# Mutating a nanobody against an AAA family ATPase

The target is an AAA family ATPase, or possibly one domain of it: MIIEEVSPGQKALYELATNANGEPELTISVNDQSITVNLAEKEQDVEVLVDISLGEGGTLIEGIGKWYVATIIIPPRTYHMVDTGQVNENGEPIMVPEADHVNPDNIKLCLWGLPEATVPTEGGSL

The starting nanobody, numbered sequentially rather than by an antibody scheme: EVQLVESGGGLVQAGGSLRLSCVASGITVETHIMAWYRQPPGNERDWVATIYRGFTDYADSVKGRFTVSRDNAKNTLYLQMNSLEPEDTATYYCWDLRNSIWGQGTLVTVSS

Structure prediction before any mutation:
Amino acid sequence: MIIEEVSPGQKALYELATNANGEPELTISVNDQSITVNLAEKEQDVEVLVDISLGEGGTLIEGIGKWYVATIIIPPRTYHMVDTGQVNENGEPIMVPEADHVNPDNIKLCLWGLPEATVPTEGGSL
Amino acid sequence: EVQLVESGGGLVQAGGSLRLSCVASGITVETHIMAWYRQPPGNERDWVATIYRGFTDYADSVKGRFTVSRDNAKNTLYLQMNSLEPEDTATYYCWDLRNSIWGQGTLVTVSS
């Protein structure tokens, strides 16, 4: 996983783990709050950005809020070819695409500098 | 191919103003995390400002004096620098965080 710092200051904690289904999950934590994002569920055939923010009252949310905490950049899904075990009328193997498992090494995690207060006010930290 | 081209740097007296421009190609500045950094002579690059969607943030040393903005029609990022101080002397860089791409930089020299 590629880590980029957007701005200086204290950052959210993060943990990359594998769930019971073998899928990578990224947990973002600020103080006693956390959000877990299943990277395989978010992956699409196009690039996906998942924003984690502080909302009203300093609540950690997924989406656009008053202050960005983390932005997760998930690259487009990739595919490999799988032999069906069947042949066409010319005796050639019939191949079909299968999605690759999401590779955590290609995920970019952008970490924003947290406000000095855990409950941001209008237009920045206080 | 992604390119960022900074311009608008120059020599200015303390208390003066400059506006820097960063013209982007190969990306859309409206949807990217874009930032300004500066590298004072003999020092490391320091973060100056970030813009992402409707959010802006600034280093404490420039807050209230500098304003980051963008013109989406021109695919251009701006840094308005007011009340310039000699300590603002640096090469200023545009940054696209998503692609980890820098521009070539534009030099700002603030004389006392």

All structures and binding outcomes here are computed predictions, not measurements.

## Ile33→Phe

The starting nanobody is the first template, meaning the best design so far. What does an aromatic ring do at its CDR1 position 33?

Prediction: Computed binding drops sharply. Ile33 rests against the target's Thr71, Cys110 and Trp112, whereas the Phe candidate has no reliable pose. The ring may be too bulky for that space.

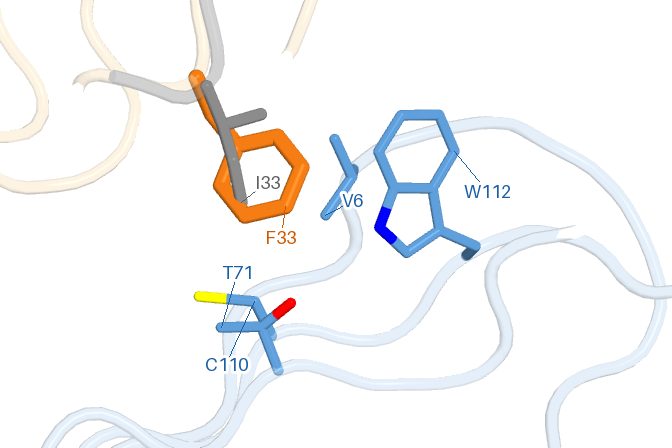
Ile33→Phe near target Val6, Thr71, Cys110 and Trp112, with the old side chain gray, the new one orange and target residues blue. Only one of the repeated predictions is pictured each time, with dashes for its possible hydrogen bonds; the discussion ignores those that don't recur across predictions.

## Tyr52→Met + Leu97→Lys

How do a methionine in CDR2 and a lysine in CDR3 fare together?

Prediction: The pair is predicted to be very harmful. Tyr52 hydrogen-bonds to target Asp51 and lies against Tyr68 and Trp112, while Leu97 touches target Glu4, Val6 and Cys110. With no dependable pose for this candidate, either mutation could be responsible.

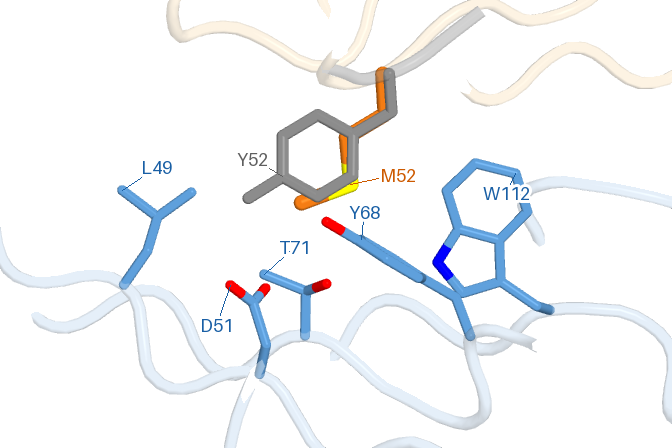
Tyr52→Met beside target Asp51, Tyr68 and Trp112.

## Ile33→Val

What if position 33 becomes slightly smaller?

Prediction: Computed binding falls steeply, and the complex cannot be modelled with confidence. Valine keeps isoleucine's branching and lacks just one carbon, which suggests a closely fitted site between target Thr71, Cys110 and Trp112.

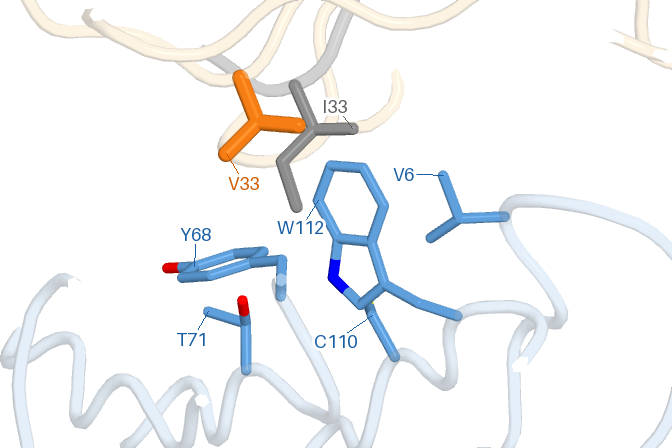
Ile33→Val beside target Thr71, Cys110 and Trp112.

## Tyr52→Leu

Can leucine stand in for the CDR2 tyrosine?

Prediction: Modelled binding goes far down, with no trustworthy pose. Leucine is hydrophobic, but it has neither a hydroxyl for target Asp51 nor a flat face for Tyr68 and Trp112. Both could matter.

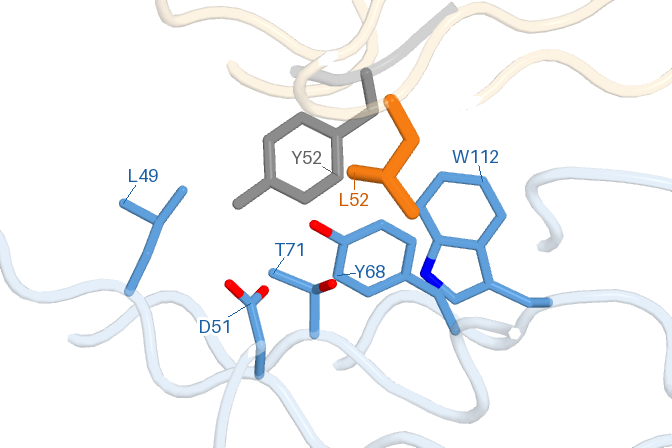
Tyr52→Leu laid onto the template's pose, near target Asp51, Tyr68 and Trp112.

## Tyr52→Phe

What happens when only the tyrosine's hydroxyl is removed?

Prediction: This is predicted to be very harmful, and no convincing pose emerges. Since the ring is still there, the hydrogen bond to target Asp51 looks like an important part of what Tyr52 supplies.

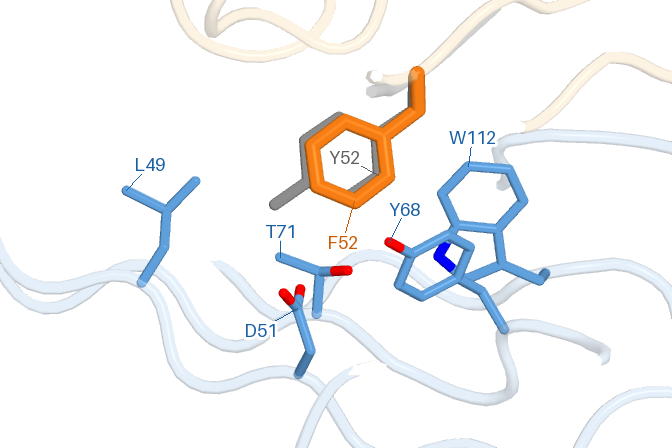
Tyr52→Phe laid onto the template's pose, near target Asp51, Tyr68 and Trp112.

## Ile33→Leu + Ser100→Gly

What comes of pairing isoleucine's isomer with a glycine in CDR3?

Prediction: Computed binding declines sharply, leaving the pose uncertain. Leucine changes the shape offered to target Thr71, Cys110 and Trp112. Glycine removes the hydroxyl of Ser100, a residue that hydrogen-bonds to target Glu4 and Lys108. The two effects cannot be separated.

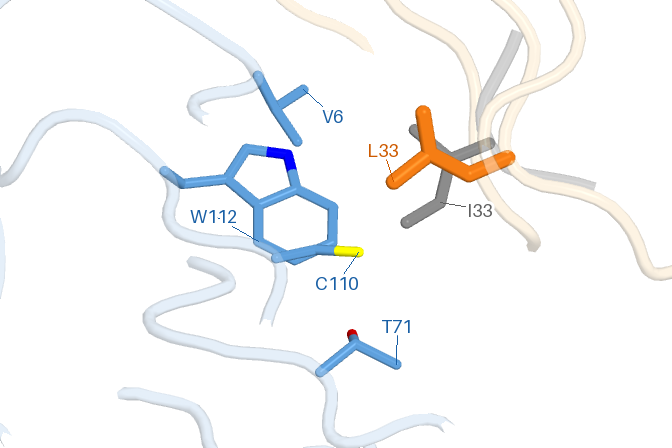
Ile33→Leu beside target Thr71, Cys110 and Trp112.

## Ile33→Asp + Leu97→Gln

How does the nanobody respond when two hydrophobic residues turn polar?

Prediction: The combination is predicted to be very harmful and gives no credible pose. Both original residues touch target Cys110, with Ile33 also on Trp112 and Leu97 on Val6. Polar groups there would probably shed water for little in return.

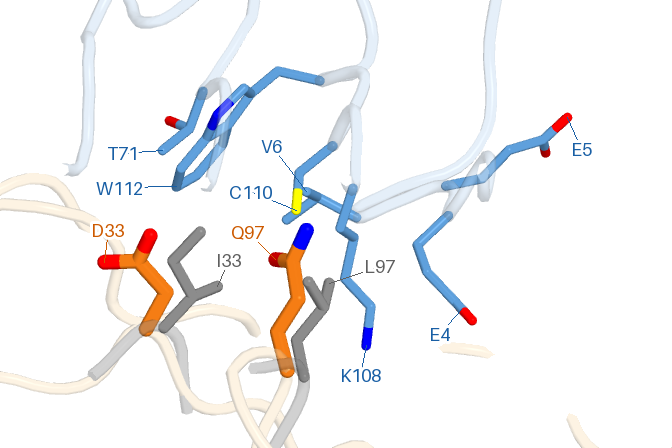
Ile33→Asp + Leu97→Gln laid onto the template's pose, near target Val6, Thr71, Cys110 and Trp112.

## Arg53→Tyr + Ser100→Ala

What do a new ring in CDR2 and an alanine in CDR3 achieve?

Prediction: Modelled binding drops a long way. Arg53 forms a salt bridge with target Asp51 and leans on Ile64. Tyrosine cannot keep that bridge, and alanine lacks the hydroxyl of Ser100. Without a reliable pose, the cause stays open.

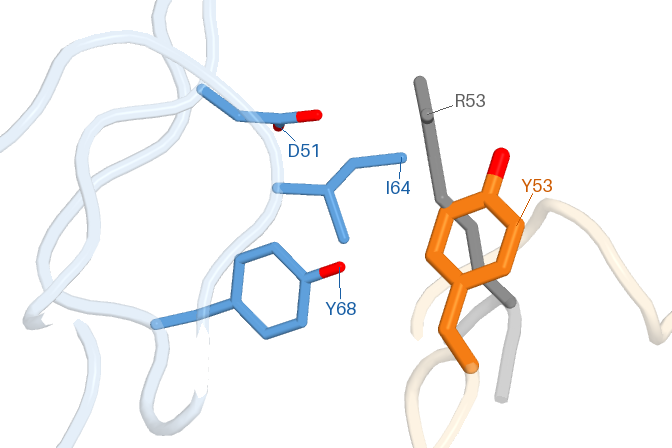
Arg53→Tyr near target Asp51, Ile64 and Tyr68.

## Arg53→Asp + Trp95→Val

What about reversing the charge at position 53 while shrinking CDR3 position 95?

Prediction: Computed binding goes down heavily, and the pose is unresolved. Asp53 could be repelled by target Asp51. Trp95 only grazes target Glu4, but its replacement may also contribute.

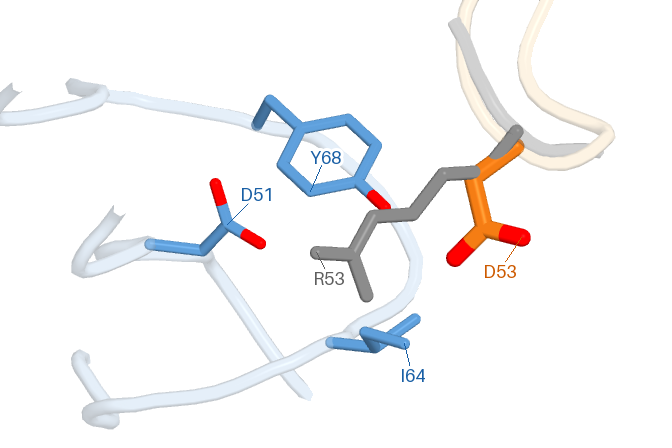
Arg53→Asp laid onto the template's pose, near target Asp51, Ile64 and Tyr68.

## Arg98→Val

How does a short hydrophobic residue compare with arginine in CDR3?

Prediction: Computed binding goes up sharply, and this candidate becomes the template. Val98 gives up the salt bridge to target Glu47 but keeps the contact with Ile73 and the backbone hydrogen bond to Lys108. Elsewhere, nanobody Asp57 stops touching target Trp67.

The contacts alone do not explain the gain. Valine favors an extended backbone and has little flexibility to lose, so it may hold this loop against the target's strands more easily.

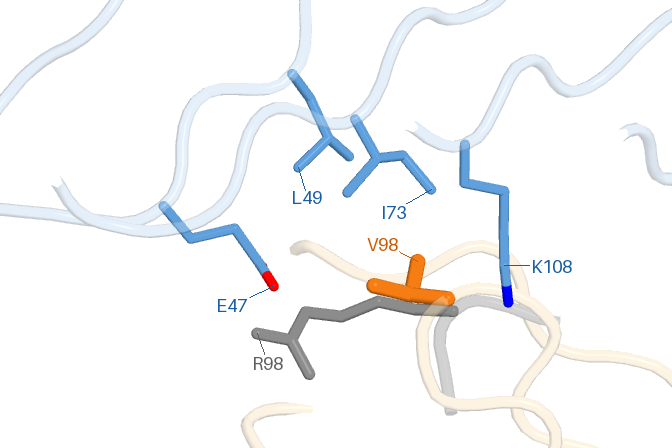
Arg98→Val near target Glu47, Ile73 and Lys108.

## Thr50→Val

What does swapping a hydroxyl for a methyl do in CDR2?

Prediction: The mutation is predicted to be helpful, and it joins Val98 in the template. Like threonine, Val50 sits against target Val6 and Trp112, and its nonpolar surface probably suits them better. Framework residue Trp47 also gains a hydrogen bond to the backbone of target Val6.

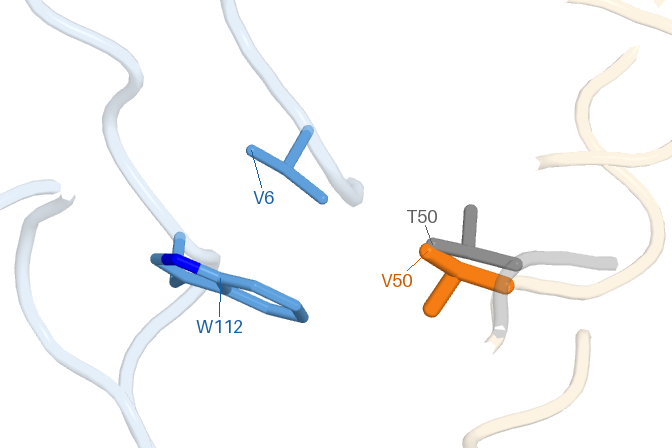
Thr50→Val beside target Val6 and Trp112.

## Ile33→Ala + Val50→His

What follows from shrinking position 33 and enlarging position 50?

Prediction: Modelled binding falls markedly. Ala33 still reaches target Trp112 but loses Thr71 and Cys110, while His50 puts a polar ring against Val6 and Trp112.

Nearby contacts shift too. Nanobody Tyr37 replaces Trp47 in bonding to the backbone of target Val6, and nanobody Phe55 loses target Trp112. The hydrophobic patch seems less well fitted, though neither mutation is isolated.

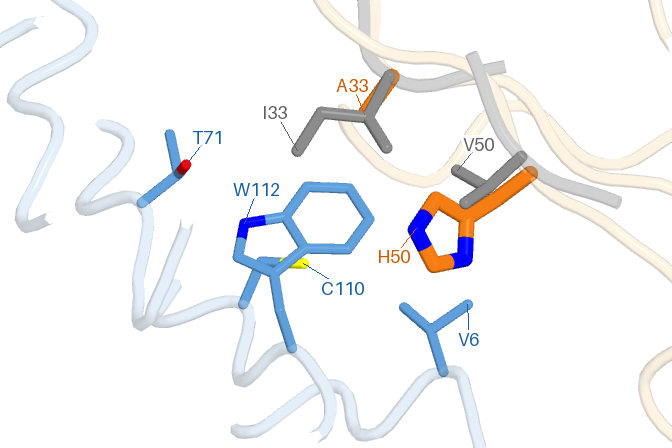
Ile33→Ala + Val50→His near target Val6, Thr71, Cys110 and Trp112.

## Asn99→Ser

Does a smaller polar residue at CDR3 position 99 make a difference?

Prediction: The swap is predicted to be harmless, with no clear gain. Both residues merely brush target Lys108, so little seems to be at stake. The template keeps Asn99.

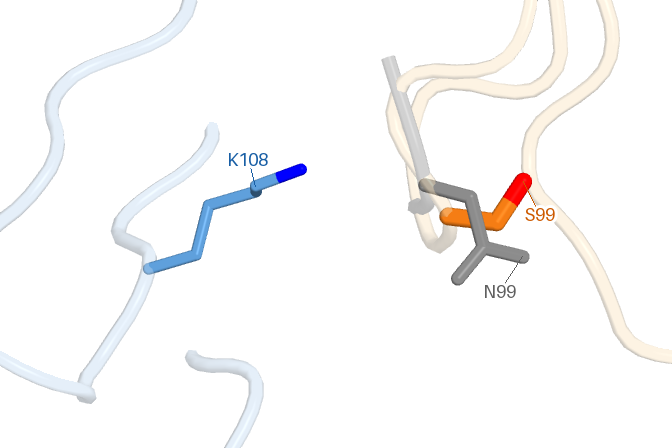
Asn99→Ser near target Lys108.

## Val98→Ala

What if position 98 is trimmed to a methyl group?

Prediction: Computed binding goes down. Ala98 retains the contact with target Ile73 and the backbone bond to Lys108. Nanobody His32 even gains a hydrogen bond to target Glu47, and Ile33 reaches target Val6. These contacts do not account for the loss, but alanine may cover Ile73 less fully and support the extended backbone less well.

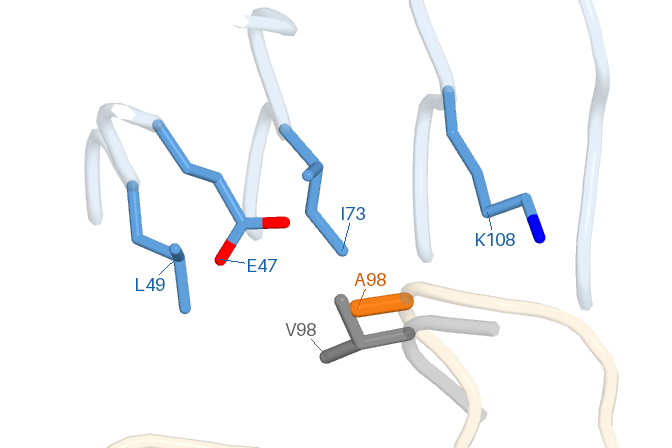
Val98→Ala near target Glu47, Ile73 and Lys108.

## Tyr52→Lys

How does a positive charge fare at position 52?

Prediction: Lysine is predicted to be very harmful. It forms a salt bridge with target Asp51 and still touches Tyr68 and Trp112, but loses the contacts Tyr52 makes with Leu49 and Thr71 in this template. Nanobody Arg53 also loses its own bridge to Asp51. The site appears to need a ring and a hydrogen bond together.

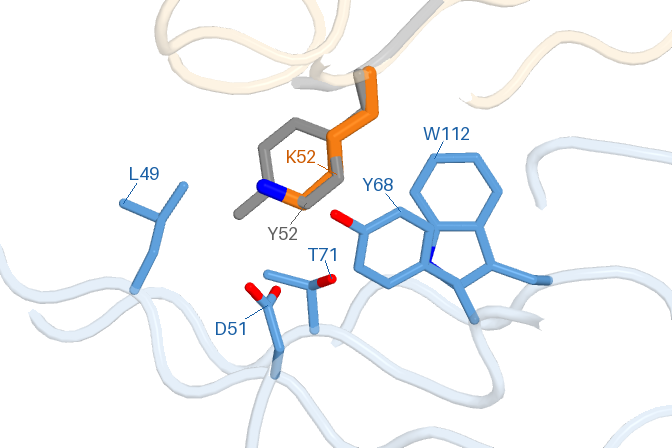
Tyr52→Lys near target Leu49, Asp51, Tyr68, Thr71 and Trp112.

## Thr28→Asn

What does exchanging one polar residue for another do in CDR1?

Prediction: Computed binding stays about level. Neither residue makes lasting contact with the target, which probably explains the indifference. Thr28 stays.

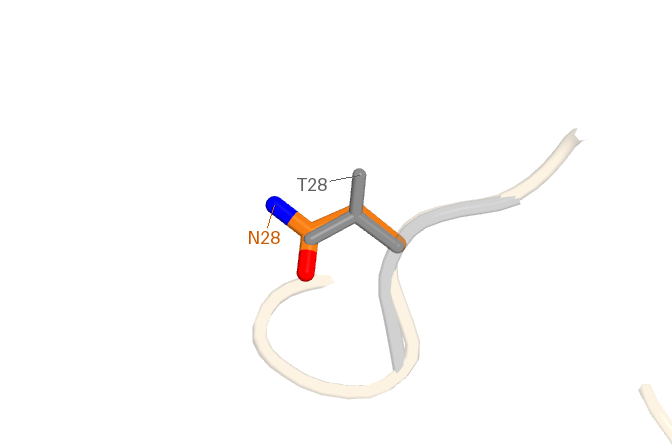
Thr28→Asn, with no target residue close enough to draw.

## Arg53→Val + Trp95→Leu

How do smaller aliphatic residues at positions 53 and 95 work together?

Prediction: Computed binding goes up, and both mutations enter the template. Val53 loses the salt bridge to target Asp51, keeps the contact with Ile64 and gains a backbone hydrogen bond to Tyr68. Leu95 has no steady contact, where Trp95 only skimmed target Glu4.

The bridge is evidently dispensable here, so its loss alone may not explain the Tyr53 and Asp53 candidates. A compact side chain may let the backbone approach the target, but the gain belongs to the pair.

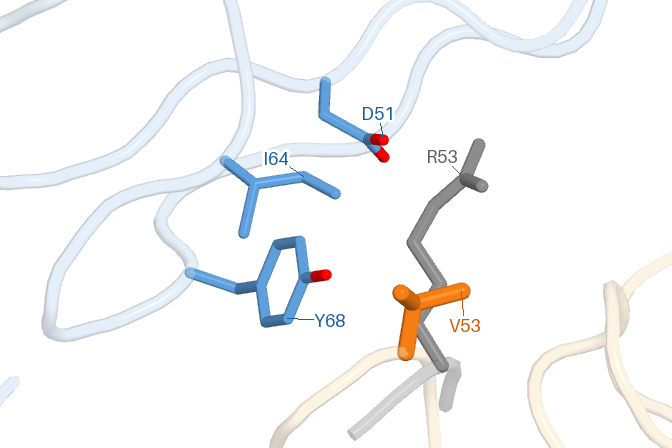
Arg53→Val near target Asp51, Ile64 and Tyr68.

## Val98→Asp

What does a negative charge do at position 98?

Prediction: Modelled binding drops steeply. Asp98 makes no stable contact, losing both the packing on target Ile73 and the backbone bond to Lys108. A carboxylate is probably a poor neighbor for hydrophobic Ile73 and acidic Glu47. The template keeps Val98.

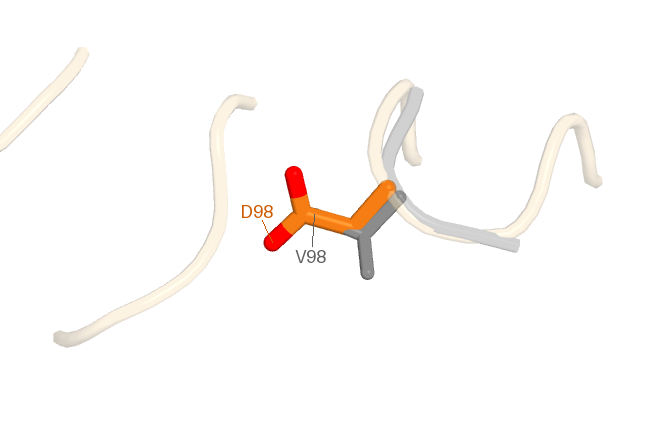
Val98→Asp with the template laid onto the candidate's pose, and no target residue close enough to draw.

## What this target wants from a binder

The best design carries Thr50→Val + Arg53→Val + Trp95→Leu + Arg98→Val. Its predicted binding is far better than the starting nanobody's, and its interface is modelled with confidence.

Its sequence is: EVQLVESGGGLVQAGGSLRLSCVASGITVETHIMAWYRQPPGNERDWVAVIYVGFTDYADSVKGRFTVSRDNAKNTLYLQMNSLEPEDTATYYCLDLVNSIWGQGTLVTVSS

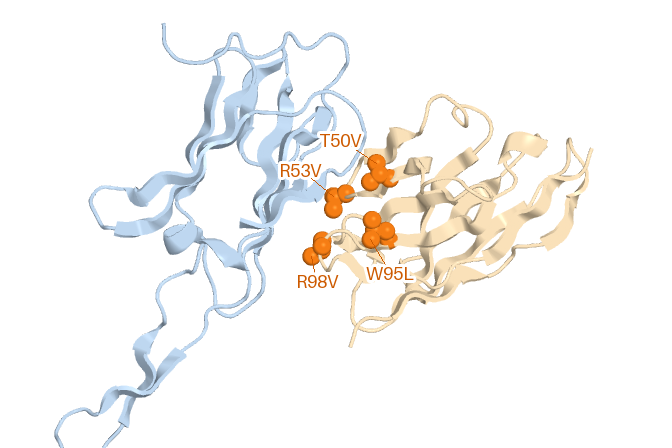
The whole final complex, with the target pale blue, the nanobody pale orange and side chains that differ from the start as orange spheres.

The predictions favor closely fitted hydrophobic residues around target Trp112. Nanobody Ile33 covers it along with Thr71 and Cys110, Val50 along with Val6, and Phe55 along with Trp67 and Tyr68. Position 52 favors tyrosine, whose ring joins this cluster while its hydroxyl reaches target Asp51. Framework Trp47 extends the interface across target Val6, Ser7 and Pro8.

In CDR3, the predictions favor valine at position 98 against target Ile73, with Leu97 on target Val6. Both make backbone hydrogen bonds to target Lys108, which also bonds to Ser100. Valine at position 53, tested only alongside Leu95, similarly combines packing on target Ile64 with a backbone bond to Tyr68. Positions 28 and 99 tolerate the polar swaps tried.

The predictions argue against resizing Ile33, replacing Tyr52, or putting alanine or aspartate at position 98. They also caution against chasing salt bridges: the best design gives up both of its original ones and relies on nonpolar fit and hydrogen bonds.